# Editing a nanobody against a Pseudomonadota virulence factor domain-containing protein

The starting design is a 119-residue nanobody with no settled position on its target, a virulence factor domain-containing protein from Pseudomonadota (possibly a single domain of it). All structures and outcomes here are computed predictions, not measurements, and real binding may differ.

Target sequence: MARVQILRWQEIPSMVEARDDSDTKKIQLSDRFQALIDEAAMRRELAGTDAYLEEWNKSPAEEREGSAVDVVKEVAEQIEAQFVEIRDQALK

Starting nanobody: EVQLVESGGGLVQAGGSLRLSCAASGFTVSSYAMYWYRQAPGKQRVVVASIHPDGLPIYSNSVKGRFTISRDNAKNTVYLQMNSLKPEDTAVYYCARYSRGYEDYEYHWGQGTQVTVSS

The two are predicted to dock like this:
């Protein structure tokens, strides 16, 4: 069993972290997610340094079957596959 | 040690142009999202433009169409070409690198360069 959390800016994901009894593994999502975060922050007028930094958060932890290394890859791939939907919702 | 050194600021008449440079050391600029911020007197720093590892530029609405961010990877330098300058563009301009990821999300700042646009 691994516990998984998503580091995100408001609702937009940036990094996946998974932790099991032995290990913590992290995958930084592709750069297009940071570009989306920047565009969203500029549109939402949260571009000041303190306001921007205050919006980083972790999702609630979820448990998944598998090792930290397998789960982190699987979740990151799922999020990458959803990029267009995530972008469309974030820039609405 | 990460260092960012801005240059190219100065006094310019409205409608004029300036090119800012940000010389980076201690890291490779093409590996990070790089930013220009500005801070007008009495205001907080706000982002103006960013350039990402894949070369994608993003602009705030206030500068879109007037400013161009670019980089020269061989010189490890980021640029901000500022055209059609307005008095409201008067600010100290900062180059920044933002570190992605949970454990390392922090800005590294340059010392800033003053841009003053007279009417």

Numbering runs sequentially along each chain, not by an antibody scheme. Residues belong to the binder unless assigned to the target.

## 1. H52Y, E103D and Y105V

The edits replace His52 in CDR2 and Glu103 and Tyr105 in CDR3, none of which has a definable partner in the starting design. The mutant's predicted affinity, set against the start, comes out far ahead.

The nanobody now docks. Tyr52 rests against Gln34 and Ala35 of a target helix and hydrogen-bonds to target Asp38. Asp103 forms a salt bridge with target Lys58, and Val105 meets target Leu53. These polar and hydrophobic matches plausibly anchor both loops, though no edit can be credited alone. All three carry forward as the running best.

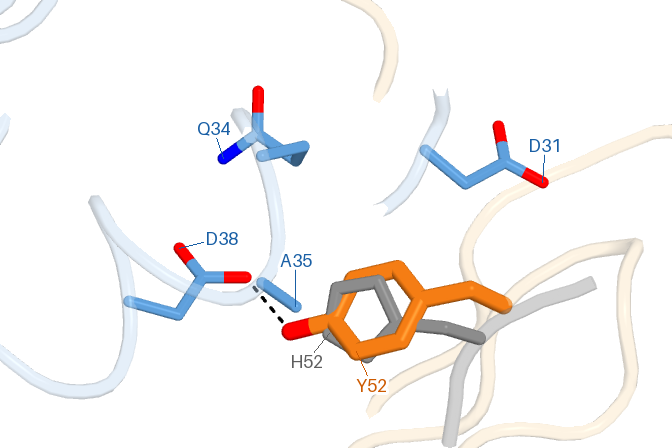
H52Y beside target Asp31, Gln34, Ala35 and Asp38, with the old side chain gray, the new one orange and target residues blue. Throughout, dashed lines are the polar contacts of just the one model drawn; only those that persist from model to model count as bonds in the text.

## 2. R100I

Arg100 in CDR3 lies against the target's strand residues Leu7 and Trp56. The predicted outcome of R100I is a large loss of binding.

The mutant has no reliable placement. Short, branched isoleucine may be unable to reproduce arginine's reach or its charged tip.

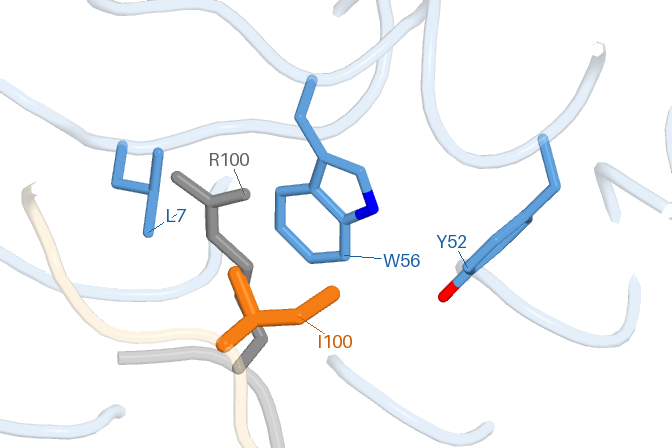
R100I with target Leu7, Tyr52 and Trp56.

## 3. Y52I, D103W and V105I

Tyr52 engages target Gln34, Ala35 and Asp38, Asp103 pairs with target Lys58, and Val105 touches target Leu53. Together the edits appear to impair predicted binding severely.

Docking becomes uncertain. Isoleucine cannot supply tyrosine's hydrogen bond, nor tryptophan the salt bridge, so lost polar anchors are a likely cause, though the edits cannot be separated.

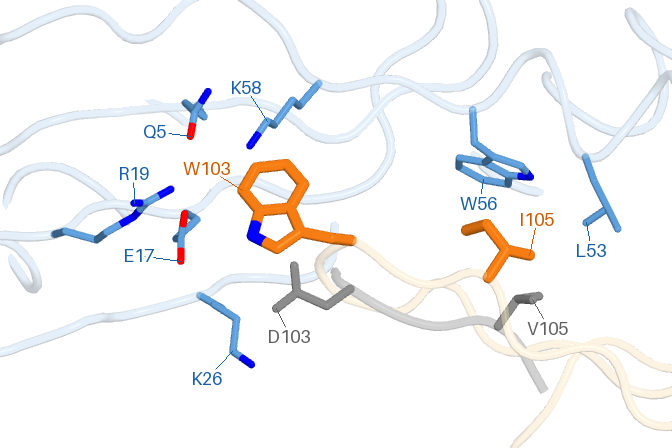
D103W and V105I amid target residues including Lys26, Leu53, Trp56 and Lys58.

## 4. P53G

Pro53 in CDR2 sits against target Asp31. For P53G, the computed call is much worse.

Gly53 only grazes that aspartate. Removing the ring takes away contact surface and probably loosens the loop that presents Tyr52.

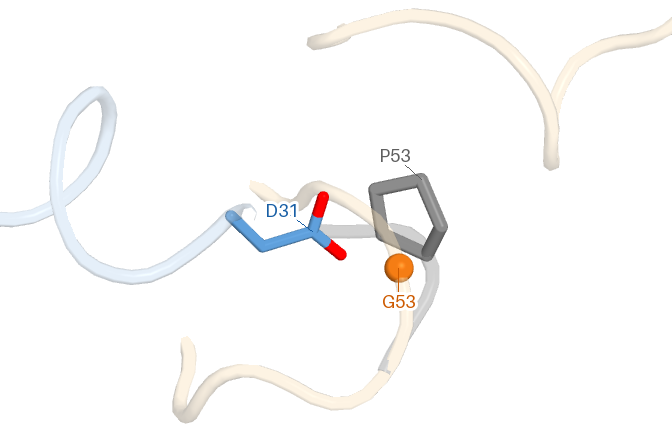
P53G next to target Asp31.

## 5. Y52H, D54R and R100V

Tyr52 contacts target Gln34, Ala35 and Asp38, Asp54 lies near the like charge of target Asp31, and Arg100 leans on target Leu7 and Trp56. The mutant's modelled affinity comes out far behind the running best.

His52 keeps tyrosine's contacts, and Arg54 replaces the repulsion with a backbone hydrogen bond to target Asp31. Val100 retains target Trp56 but loses target Leu7, while Tyr98 loses its hydrogen bond to that tryptophan. This suggests trouble in CDR3 without isolating it.

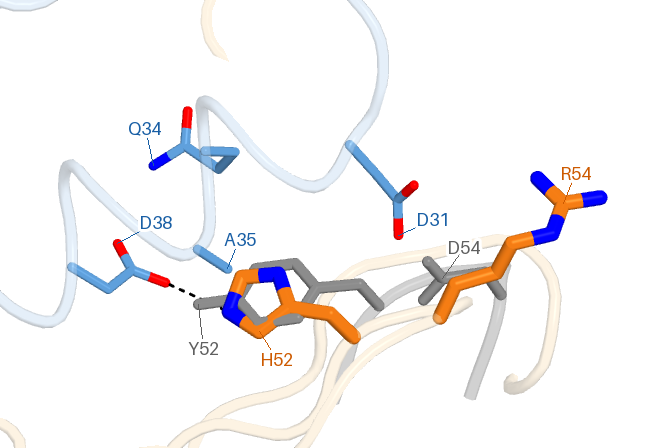
Y52H and D54R with target Asp31, Gln34, Ala35 and Asp38.

## 6. Y35F

Tyr35 in CDR1 presses against target Asp38 and hydrogen-bonds to it. The expected outcome of Y35F is a steep loss of binding.

No dependable complex emerges. Since only the hydroxyl is removed, its bond to the aspartate is probably an important anchor.

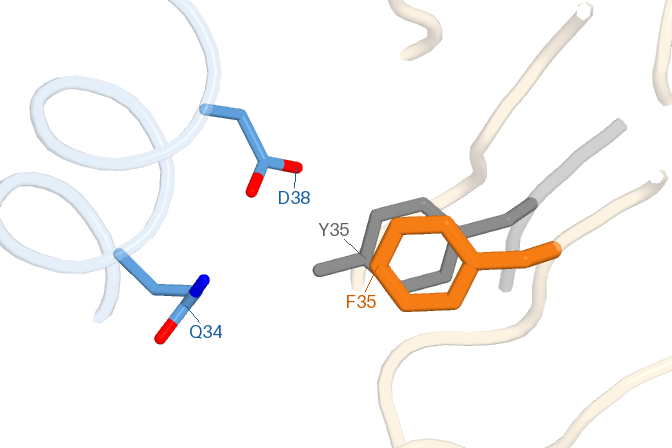
Y35F near target Gln34 and Asp38.

## 7. A33P, R100I and D103G

Ala33 in CDR1 has no consistent partner, Arg100 touches target Leu7 and Trp56, and Asp103 pairs with target Lys58. The combination appears to weaken modelled binding greatly.

Pro33 brushes target Gln34, Ile100 meets target Gln34 and Trp56, and Gly103 makes no lasting contact. Tyr98 loses its bond to target Trp56, and Tyr102 leaves target Met15 and Glu17, suggesting a disturbance that spreads along CDR3.

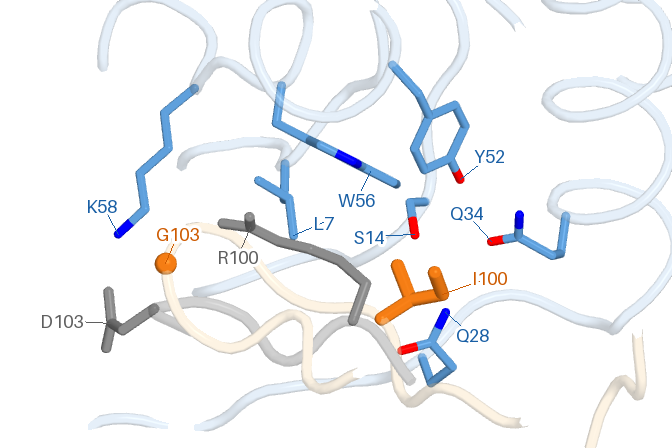
R100I and D103G among target residues including Leu7, Gln34, Trp56 and Lys58.

## 8. R100Y

An aromatic ring replaces Arg100, the neighbor of target Leu7 and Trp56. The predicted call on R100Y is far worse.

The nanobody no longer settles in place. Bulk and a polar tip are apparently not enough to stand in for arginine.

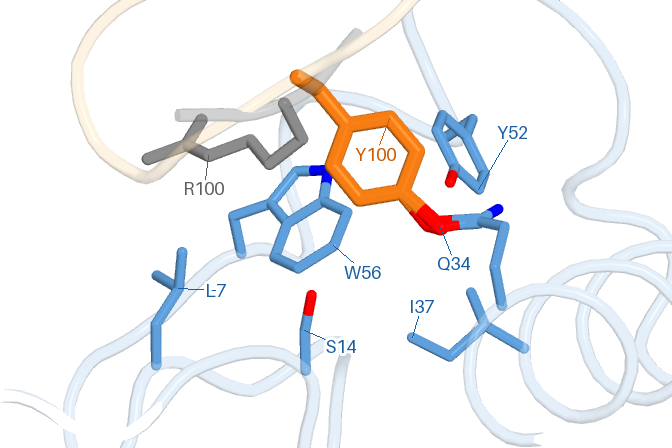
R100Y with target residues including Leu7, Tyr52 and Trp56.

## 9. R100W

Tryptophan takes the place of Arg100 beside target Leu7 and Trp56. Set against the running best, the predicted affinity of R100W comes out far behind.

Trp100 touches both residues, but the bond from Tyr98 to target Trp56 disappears. Along with the isoleucine and tyrosine results, this suggests that arginine's flexible shape or charge matters beyond simple contact.

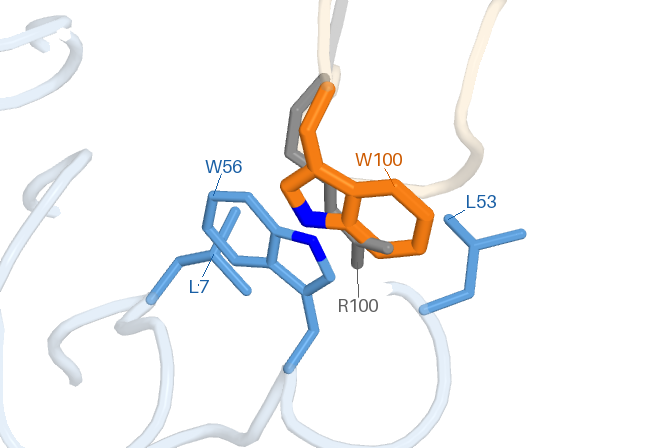
R100W beside target Leu7, Leu53 and Trp56.

## 10. Y59G

Tyr59 in CDR2 makes only glancing contact with target Met42. The computed outcome of Y59G is a large loss of binding.

The docking loses definition, which so faint a contact does not explain. Tyr59 may instead support the nanobody's own structure.

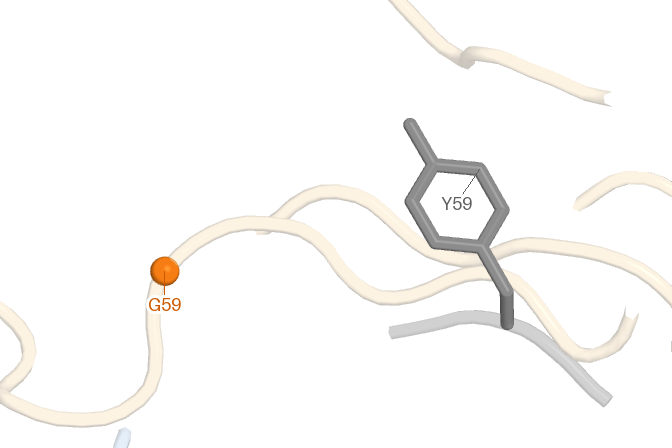
Y59G laid onto the earlier design's pose, with no target residue close enough to draw.

## 11. Y102G, D103S and Y107F

In CDR3, Tyr102 spans target Leu7, Met15, Glu17, Lys26 and Lys58, Asp103 pairs with target Lys58, and Tyr107 rests on target Thr49 and Leu53. These edits appear to impair predicted binding sharply.

Gly102 merely skims target Met15 and Lys26, and Ser103 target Leu7 and Lys58. Phe107 meets target Tyr52 and Leu53. Val105 gains target Trp56, but Tyr98 loses its bond there, and Ile58 leaves target Glu39. Stripping a ring and a charge from the target's strands is one plausible cost.

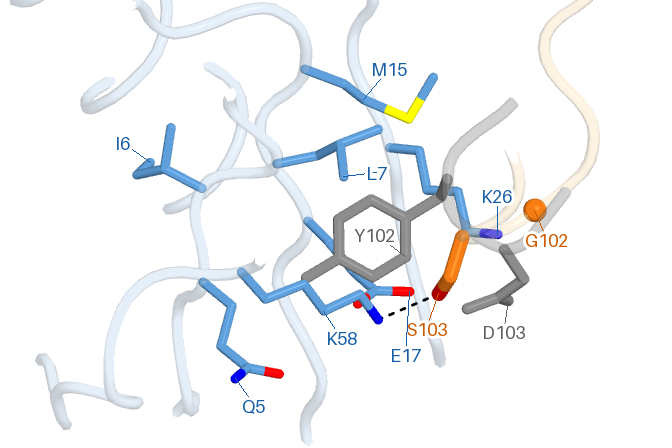
Y102G and D103S with target residues including Leu7, Met15, Glu17, Lys26 and Lys58.

## 12. P53S, G101A and Y107T

Pro53 touches target Asp31, Gly101 grazes target Leu7 and Met15, and Tyr107 covers target Thr49 and Leu53. For this trio, the modelled call is much worse.

No clear binding position remains. Altered loop geometry and the missing aromatic ring could each contribute.

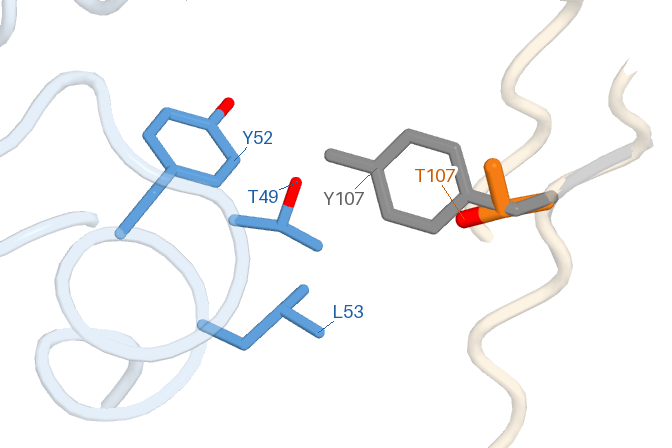
Y107T laid onto the earlier design's pose, near target Thr49, Tyr52 and Leu53.

## 13. S31D, R100I and Y102G

Ser31 in CDR1 has no stable contact, while Arg100 and Tyr102 cover the target's strands around Leu7. The mutant's expected affinity falls far behind the running best.

Its placement is unresolved. R100I has this effect alone, so the contributions of the other edits are unknown.

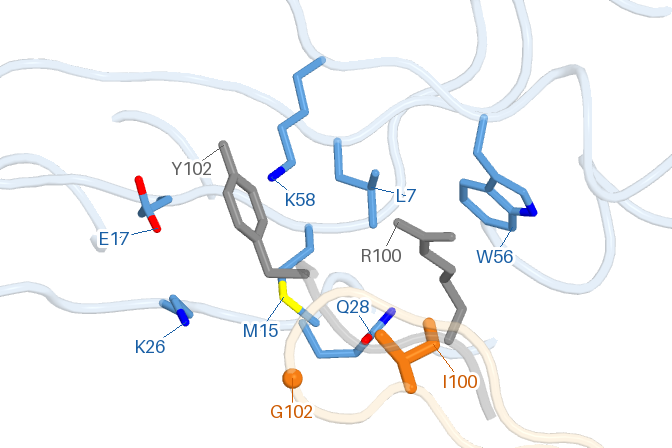
Y102G and R100I laid onto the earlier design's pose, with target residues including Leu7, Met15 and Trp56.

## 14. I58L

Ile58 in CDR2 lies along the target helix at Ala35, Glu39 and Met42. The predicted outcome of I58L is a gain in binding.

Leu58 keeps target Glu39 and Met42 and trades target Ala35 for Asp38. Moving the branch farther from the backbone probably fits the helix better while preserving size and hydrophobicity. I58L carries forward into the running best.

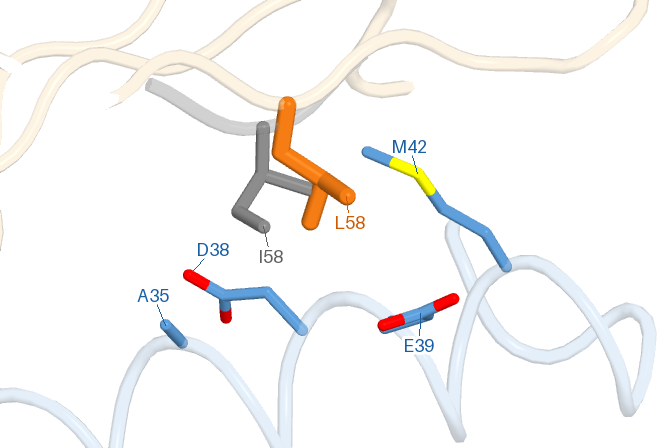
I58L against target Ala35, Asp38, Glu39 and Met42.

## 15. L56Y, Y102G and Y107F

Leu56 in CDR2 has no regular partner, Tyr102 stretches across the target's strands, and Tyr107 touches target Thr49 and Leu53. The edits appear to reduce computed binding greatly.

Tyr56 finds no partner either, Gly102 only brushes target Leu7, Met15 and Lys26, and Phe107 meets target Tyr52 and Leu53. Tyr98 exchanges target Tyr52 and Trp56 for target Gln34, Val105 gains target Trp56, and Val46 loses target Ala47. Both CDR3 edits are plausible causes.

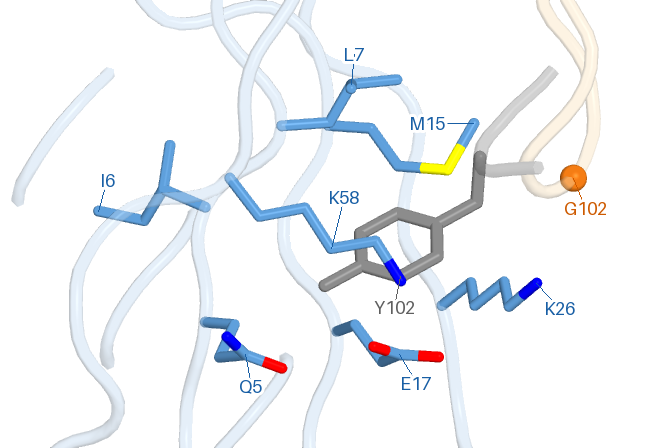
Y102G among target residues including Leu7, Met15, Glu17, Lys26 and Lys58.

## 16. Y107F

This edit removes only the hydroxyl of Tyr107, which lies on target Thr49 and Leu53. The predicted call on Y107F is far worse.

Phe107 keeps target Leu53 but shifts from target Thr49 to target Tyr52. Tyr98 redirects its hydrogen bond from target Trp56 to target Gln34. In the framework, Val46 loses contact with target Ala47, and Val47 loses its backbone bond to it. The hydroxyl may therefore help orient the wider interface, and its removal could explain part of the losses in mutants 11 and 15.

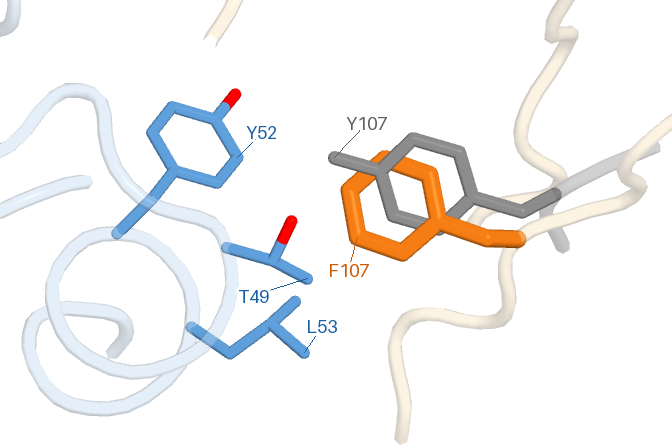
Y107F with target Thr49, Tyr52 and Leu53.

## The final design

The overall best is mutant 14, carrying H52Y, I58L, E103D and Y105V. It has a confidently modelled interface and is predicted to bind far better than the start.

Final sequence: EVQLVESGGGLVQAGGSLRLSCAASGFTVSSYAMYWYRQAPGKQRVVVASIYPDGLPLYSNSVKGRFTISRDNAKNTVYLQMNSLKPEDTAVYYCARYSRGYDDVEYHWGQGTQVTVSS

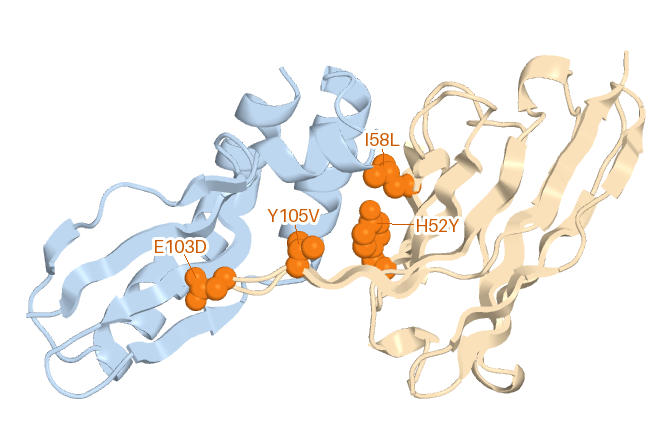
The whole final complex, with the target pale blue, the binder pale orange and side chains that differ from the start as orange spheres.

## What this target wants from a binder

Along the target helix from Asp31 to Met42, the predictions favor hydrogen-bond donors for target Asp38, supplied by Tyr35 and Tyr52. Rigid Pro53 and hydrophobic Leu58 complete this patch.

Across the target's strands, they favor long, flexible Arg100 against target Leu7 and Trp56, with Tyr98 hydrogen-bonding to that tryptophan. The broad ring of Tyr102 and the acidic Asp103, which finally pairs with target Lys26 and Lys58, also seem preferred, although neither is tested alone.

Around target Ala47 to Leu53, the favored design places compact Val105 and hydroxyl-bearing Tyr107 on the leucine. Framework residues 44 to 47 add side-chain contacts and backbone hydrogen bonds.

The predictions argue against removing the hydroxyls of Tyr35 or Tyr107, putting branched or aromatic side chains at binder position 100, or introducing glycine at binder positions 53 or 59. Even a residue with little target contact may be needed to hold the others in place.